Client: The target is a DUF433 domain-containing protein, and the binder is a nanobody, numbered sequentially along its chain.

Target: MNYRDIITIEPEKRGGKPCVRGLRITVYEVLEYLASDMTEAEILDDFPDLTREDLKACIAYAADRERRFMATPLSA

Starting binder: EVQLLESGGGEVQPGGSLRLSCAASGFTLSYGLMSWYRQAPGKQREWVSYIERLDVTEYAESVKGRFTISRDNAKNTLYLQMSSLRAEDTAVYYCAKLYITDNDRTDEANVSVWGQGTLVTVKP

Modelled complex:
Amino acid sequence: MNYRDIITIEPEKRGGKPCVRGLRITVYEVLEYLASDMTEAEILDDFPDLTREDLKACIAYAADRERRFMATPLSA
Amino acid sequence: EVQLLESGGGEVQPGGSLRLSCAASGFTLSYGLMSWYRQAPGKQREWVSYIERLDVTEYAESVKGRFTISRDNAKNTLYLQMSSLRAEDTAVYYCAKLYITDNDRTDEANVSVWGQGTLVTVKP
């Protein structure tokens, strides 16, 4: 999944947090919804500007970041 | 059907306190972006506070330090604890569920569901 065409980081937007398509919607807020009991359809009802592809991009971003972070020991 | 029902309004003396409640049905309140708005007589409705998932909160400058938004997920209920009340806090208070869009989170254009409102009167 190439999330780099969807996930954006802008210094003045949401404190430089990763966002979706330059919208003021952070990857972190989307992931919180995906971690809930809500279905994809229910999530997209709350995020009318997003698509299923955008949700997948947030997941792909998180998975890639977690792999890079896990190269550093969590319990030293 | 998504519904919001406010309660807890009433009359109070200056410096007093009230807690407003907003019972939600038709959705899980803890997953939503929830807000309080208020409308004083003869004025435009204004944003008071919102709460996001994981209890991240923001407040209008006029109420910061005096009002606290919270929720009880077990009761599916949103609260607004108001203290140090002033005459200018007199208004109908509305609970709201918001869409999450590119708009400013305080913009009422984002509101997907309004409650009916509850009146708070702070006596002179």

Consultant: Every structure and outcome here is a computational prediction, not an assay result.

Client: Suppose the binder carries Y31F. Does it become a poorer binder?

Consultant: No, it is predicted to be about as good, so Y31 stays. Either ring at this CDR1 position rests against target S36 and M38, and the backbone hydrogen bond to target Y33 survives. The hydroxyl and the lost contact with target D37 seem dispensable.

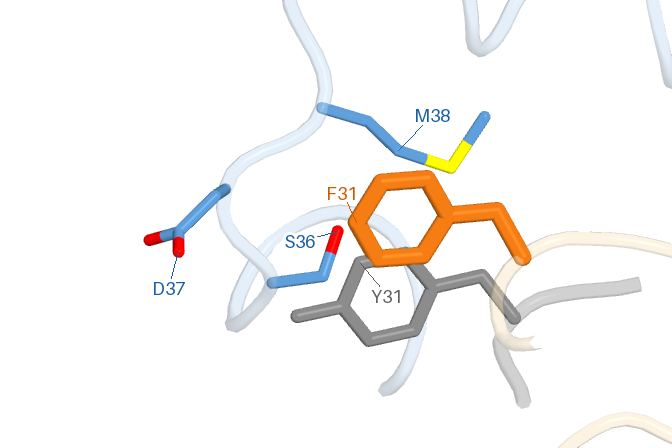
Y31F near target S36, D37 and M38, with the old side chain gray, the new one orange and target residues blue. Only one of the repeated predictions is pictured each time, with dashes for its possible hydrogen bonds; the text follows the consensus of the predictions, so the two can differ.

Client: How does Y99V compare with the best design so far?

Consultant: It probably outperforms it, and is carried forward. In CDR3, tyrosine touches target P48, while valine meets both P48 and D46. The compact, branched side chain may sit more snugly there.

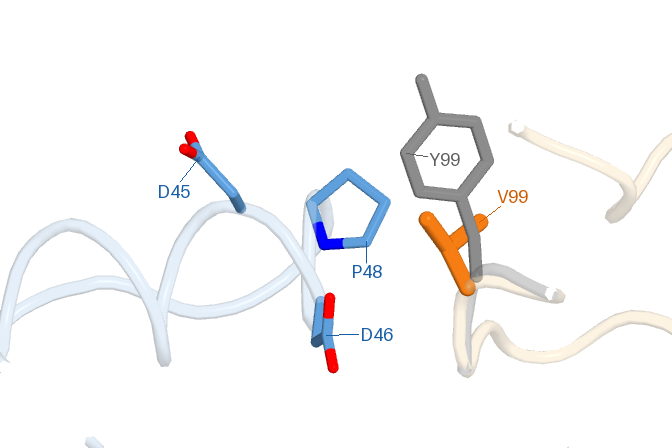
Y99V near target D45, D46 and P48.

Client: Does the binder bind better with T101L?

Consultant: No, predicted binding is worse, so T101 stays. Both side chains lie against target P48, and the contacts don't explain the difference.

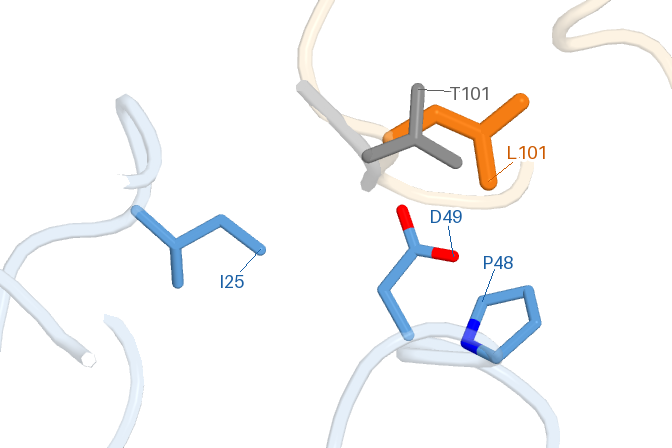
T101L near target I25, P48 and D49.

Client: If T101H and R105D are made together, does the binder lose grip?

Consultant: Yes, its predicted grip loosens greatly, and no reliable pose emerges. Binder R105 forms a salt bridge with target E29, which aspartate could repel. But T101's contact with target P48 is also at stake, so neither CDR3 substitution takes sole blame.

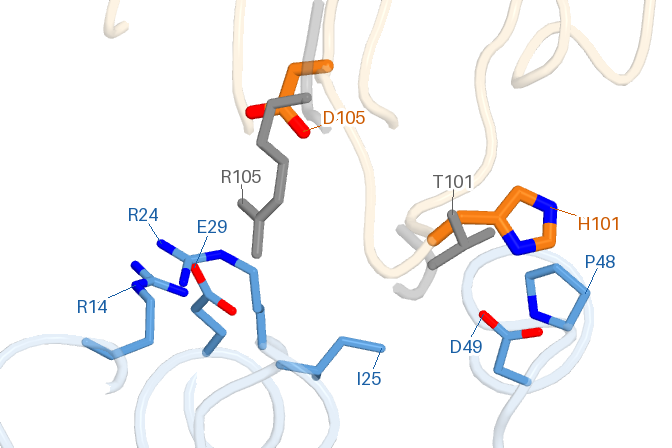
T101H and R105D near target R14, E29 and P48.

Client: Suppose I100P is present. Is the binder poorer?

Consultant: Yes, far poorer in the prediction, with no dependable placement. Binder I100 nestles against target Y33 and F47 and makes a backbone-to-backbone hydrogen bond with target D46. Proline lacks an amide hydrogen and constrains the loop, which plausibly disrupts that pairing.

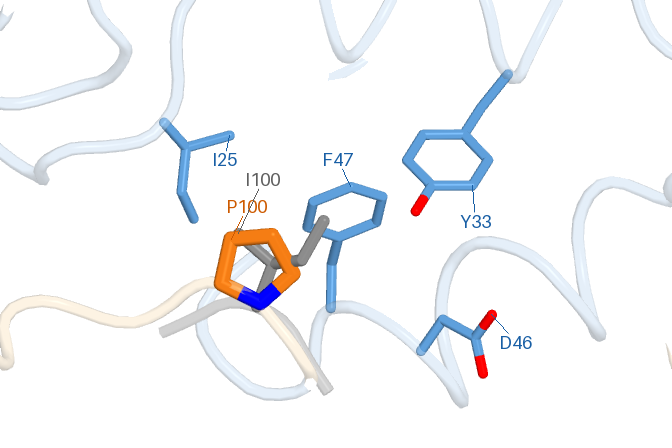
I100P near target Y33, D46 and F47.

Client: Evaluate R105Y against the best design so far.

Consultant: It probably matches it, so R105 stays. Tyrosine replaces the salt bridge to target E29 with a hydrogen bond and removes a positive charge beside target R14. Binder R53 meanwhile gains a salt bridge to E29 but loses its bond to target E32's backbone. These changes may cancel out.

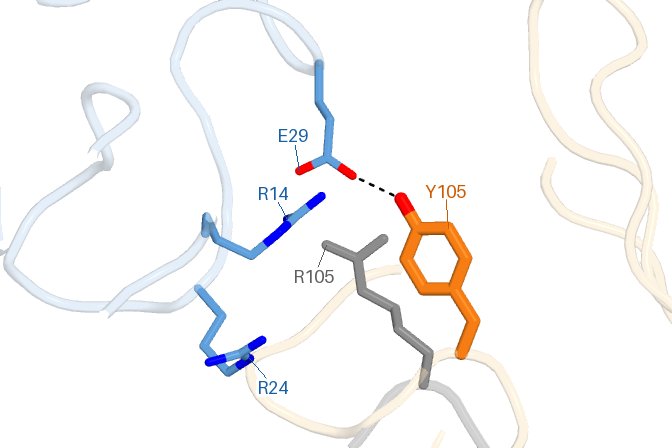
R105Y near target R14, R24 and E29.

Client: Is binding better with K97H and D102Y?

Consultant: No, it is predicted to be far worse, and the pose is uncertain. Binder K97 pairs with the negative charge of target D46, while D102 touches target L23 and hydrogen-bonds to target R24's backbone. Losing either CDR3 anchor could be responsible.

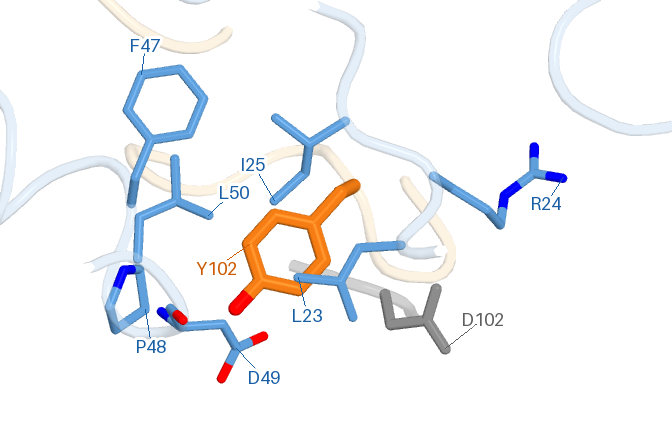
D102Y, with the variant laid onto the earlier design's pose, near target L23, R24 and D49.

Client: If the variant has G32R and E52Y, does it lose grip?

Consultant: No, its modelled grip tightens, and both are carried forward. In CDR1, glycine hardly reaches the target, whereas arginine lies against target M38 and forms a salt bridge with D46. In CDR2, tyrosine replaces a negative charge beside target E29, hydrogen-bonds to it and contacts target Y33, which binder I100 stops touching. Both substitutions appear to suit this acidic surface, though their shares can't be separated.

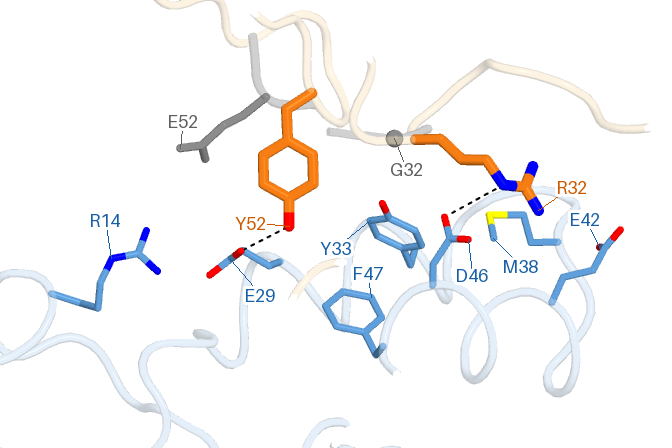
G32R and E52Y near target E29, Y33, M38 and D46.

Client: Suppose V99E and I100Y are added. Is that a poorer binder?

Consultant: Yes, it is expected to be far poorer. Binder E99 keeps target P48 but loses D46, perhaps through charge repulsion. Binder Y100 retains the backbone bond and adds a hydrogen bond to target Y33, yet binder Y52 loses its hold on target E29 and Y33. The larger ring may displace it.

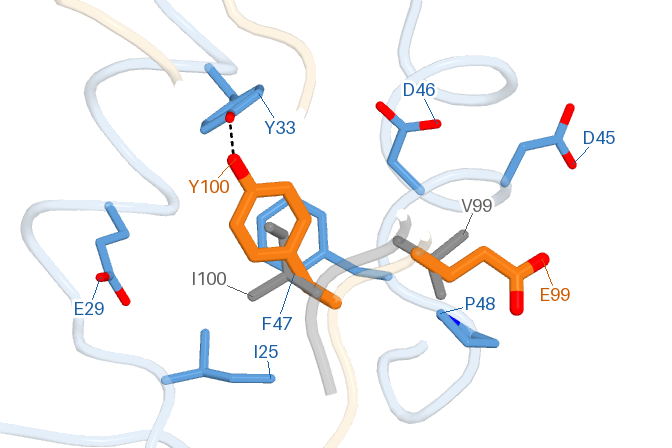
V99E and I100Y near target Y33, D46, F47 and P48.

Client: How do Y52H and D102I fare against the best design so far?

Consultant: They probably underperform it by a wide margin, without a trustworthy pose. Histidine may not reach target E29 as tyrosine does, and isoleucine's side chain cannot hydrogen-bond to target R24's backbone. Either could matter.

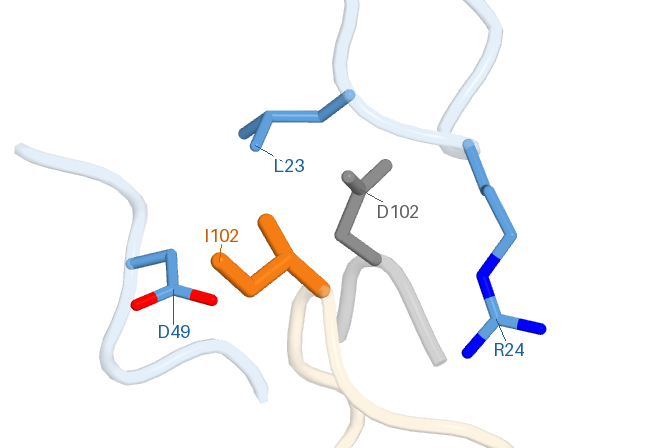
D102I near target L23, R24 and D49.

Client: Does R105A improve binding?

Consultant: No, computed binding is worse. Alanine makes no lasting contact, and binder R53 taking up a salt bridge with target E29 doesn't make good the loss. Since tyrosine is tolerated, position 105 seems to need a side chain that reaches and bonds to E29, charged or not.

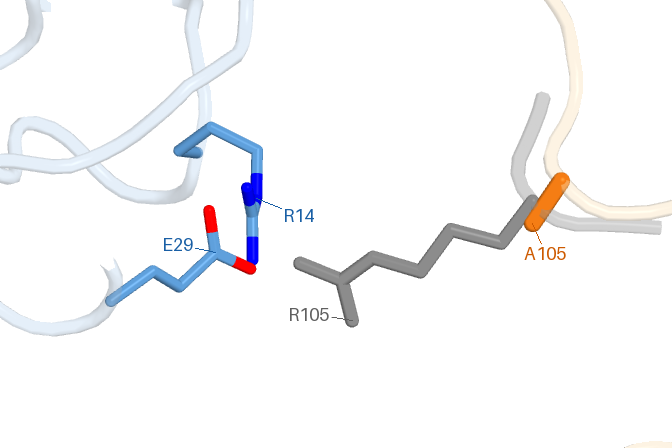
R105A near target R14 and E29.

Client: If D102Y is made alone, does the grip loosen?

Consultant: Yes, it is predicted to loosen greatly. Tyrosine contacts target D49 instead of L23 and R24, giving up the hydrogen bond to R24's backbone. The short, polar aspartate seems to fit that target loop much better. This substitution could explain the earlier result with K97H, leaving K97's importance unsettled.

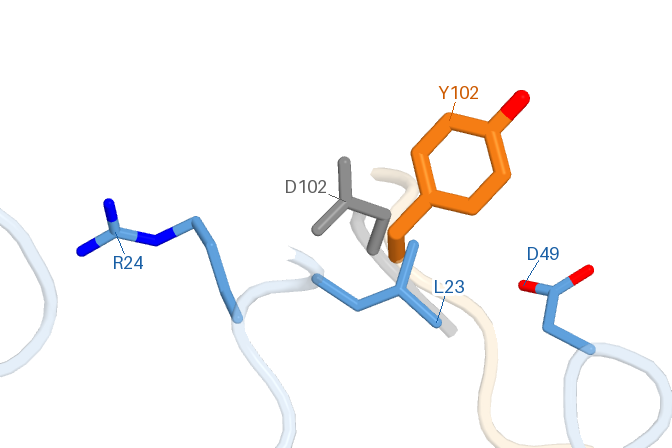
D102Y near target L23, R24 and D49.

Client: Suppose the binder has R32H. Is it poorer?

Consultant: Yes, it is predicted to be poorer. Histidine hydrogen-bonds to target D46, but the salt bridge and the contact with target M38 disappear. Binder Y52 and R53 also lose bonds to target E29 and E32, respectively. Arginine's length and charge both seem useful.

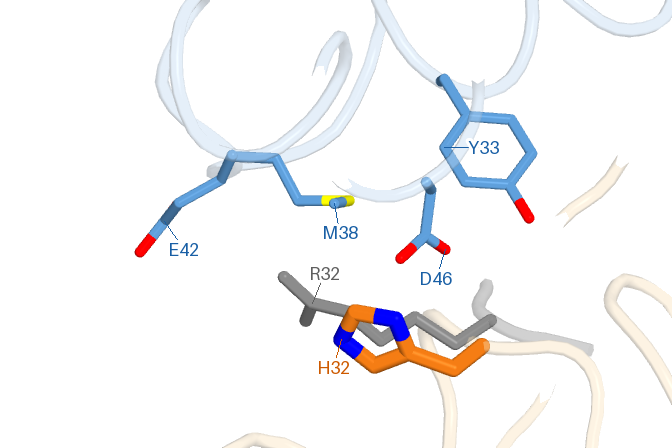
R32H near target Y33, M38, E42 and D46.

Client: Evaluate I100M relative to the best design so far.

Consultant: It probably underperforms. Methionine keeps target F47 and the backbone bond to D46 but loses target I25, while binder Y52 and L54 lose packing against the target helix. A flexible, unbranched chain may fill this space less well.

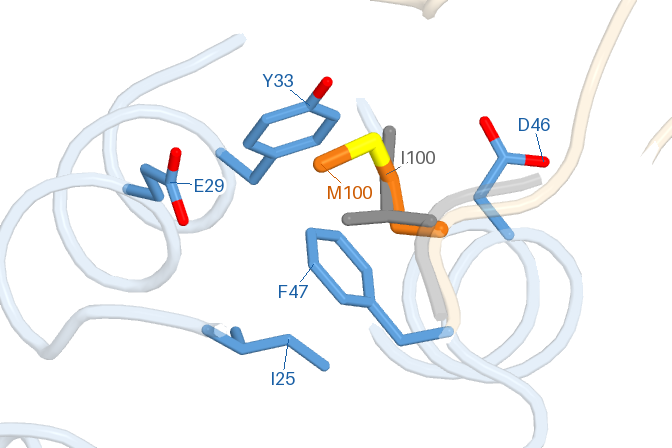
I100M near target I25, D46 and F47.

Client: Does it bind better with R53L and I100L?

Consultant: Yes, predicted binding is better, and both are carried forward. Binder L53 gives up a salt bridge with target E32 but spreads across Y28, E29, E32 and Y33 on the helix. Binder L100 trades target I25 for E29 and Y33, keeping F47 and the backbone bond. Binder L33 and L54 gain backbone hydrogen bonds to target Y33 and E32, respectively. Closer nonpolar packing may explain the gain, though neither leucine is assessed alone.

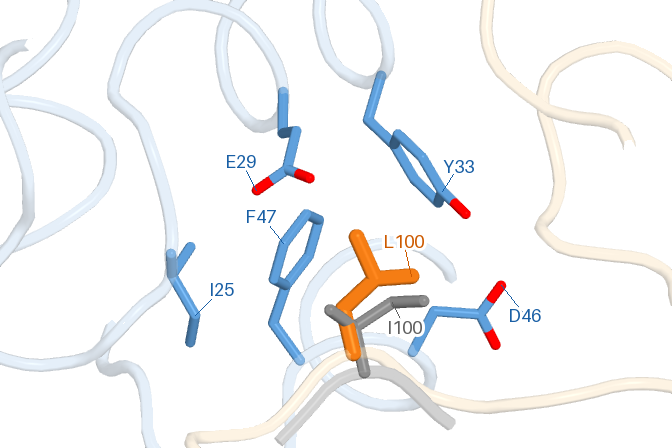
I100L near target I25, E29, Y33, D46 and F47.

Client: If L53F and V99R are introduced, does it lose grip?

Consultant: Yes, its computed grip loosens sharply. Binder R99 gains a salt bridge with target D45, but F53 retains only target E32, and binder Y52 and L54 lose their hydrogen bonds to the helix. Either larger side chain might unseat CDR2, and the new charge pair does not compensate.

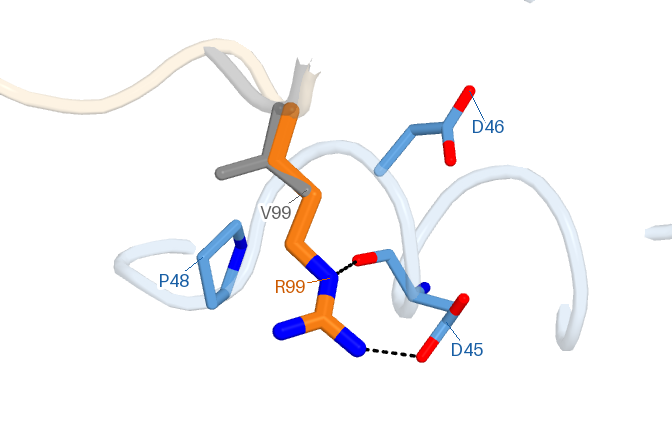
V99R near target D45, D46 and P48.

Client: Suppose Y52L and L54I are present. Is the binder poorer?

Consultant: Yes, it is modelled as poorer. Binder L52 only grazes target E29, lacking the hydroxyl to bond with it. Binder I54 scarcely meets target E32 and loses the backbone hydrogen bond there. Either loss could account for the result.

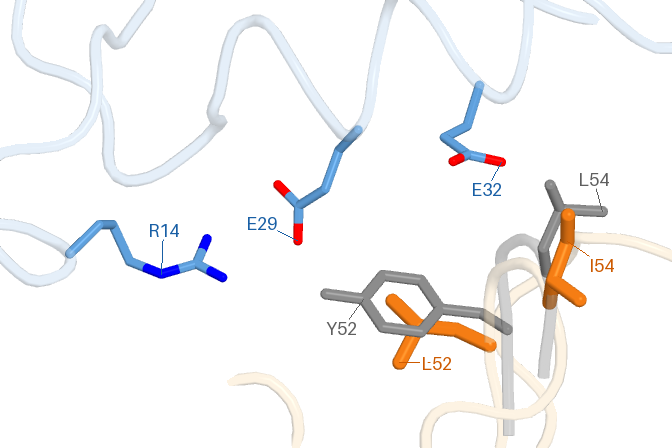
Y52L and L54I near target R14, E29 and E32.

Client: How does R32W compare with the best design so far?

Consultant: It probably falls far below it, and no convincing pose appears. Tryptophan cannot reproduce the salt bridge with target D46, and its rigid bulk may not fit beside target M38.

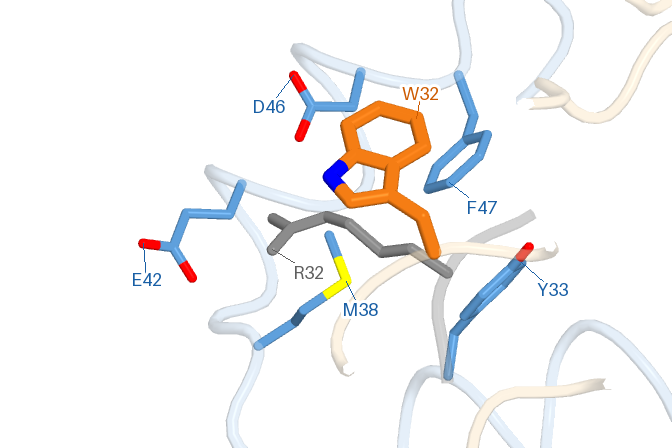
R32W near target Y33, M38 and D46.

Client: Does the binder bind better with R32M and L33Y?

Consultant: No, predicted binding is far worse, with its placement unresolved. Methionine has no charge to offer target D46, and a ring at binder position 33 might disturb the backbone bond to target Y33. Their effects can't be told apart.

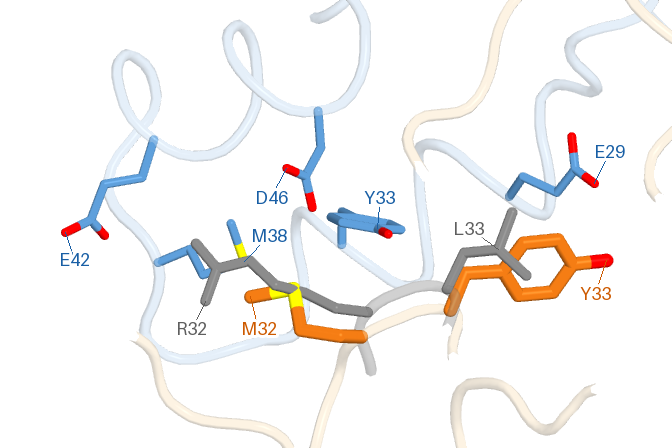
Binder R32M and L33Y near target Y33, M38 and D46.

Client: Which design is best overall?

Consultant: The variant carrying G32R, E52Y, R53L, Y99V and I100L. It ranks far above the start, and its predicted interface is confident.

Its sequence: EVQLLESGGGEVQPGGSLRLSCAASGFTLSYRLMSWYRQAPGKQREWVSYIYLLDVTEYAESVKGRFTISRDNAKNTLYLQMSSLRAEDTAVYYCAKLVLTDNDRTDEANVSVWGQGTLVTVKP

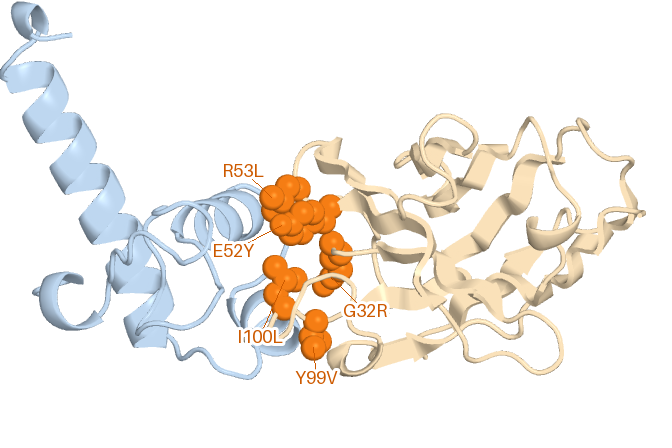
The whole final complex, with the target pale blue, the binder pale orange and side chains that differ from the start as orange spheres.

Client: What does this target want from a binder?

Consultant: The predictions favor partners for its acidic residues. Binder R32 and K97 pair with target D46, with the evidence clearest for R32. Target E29 takes a hydrogen bond from binder Y52 and a long bonding side chain, arginine or tyrosine, at binder position 105.

They also favor modest, branched, nonpolar side chains: binder L53 and L54 along the helix around target E32, L100 against target Y33 and F47 with its backbone bonded to D46, and V99 beside target P48. Binder T101 is preferred to leucine, and D102 appears to secure the target loop at L23 and R24. Binder position 31 accepts tyrosine or phenylalanine.

In the binder, the predictions disfavor histidine or tryptophan at 32, proline or methionine at 100, tyrosine at 102 and alanine at 105. Less certainly, because the evidence comes from paired substitutions, they disfavor acids facing target E29 or D46 and large rings at binder positions 53 and 100.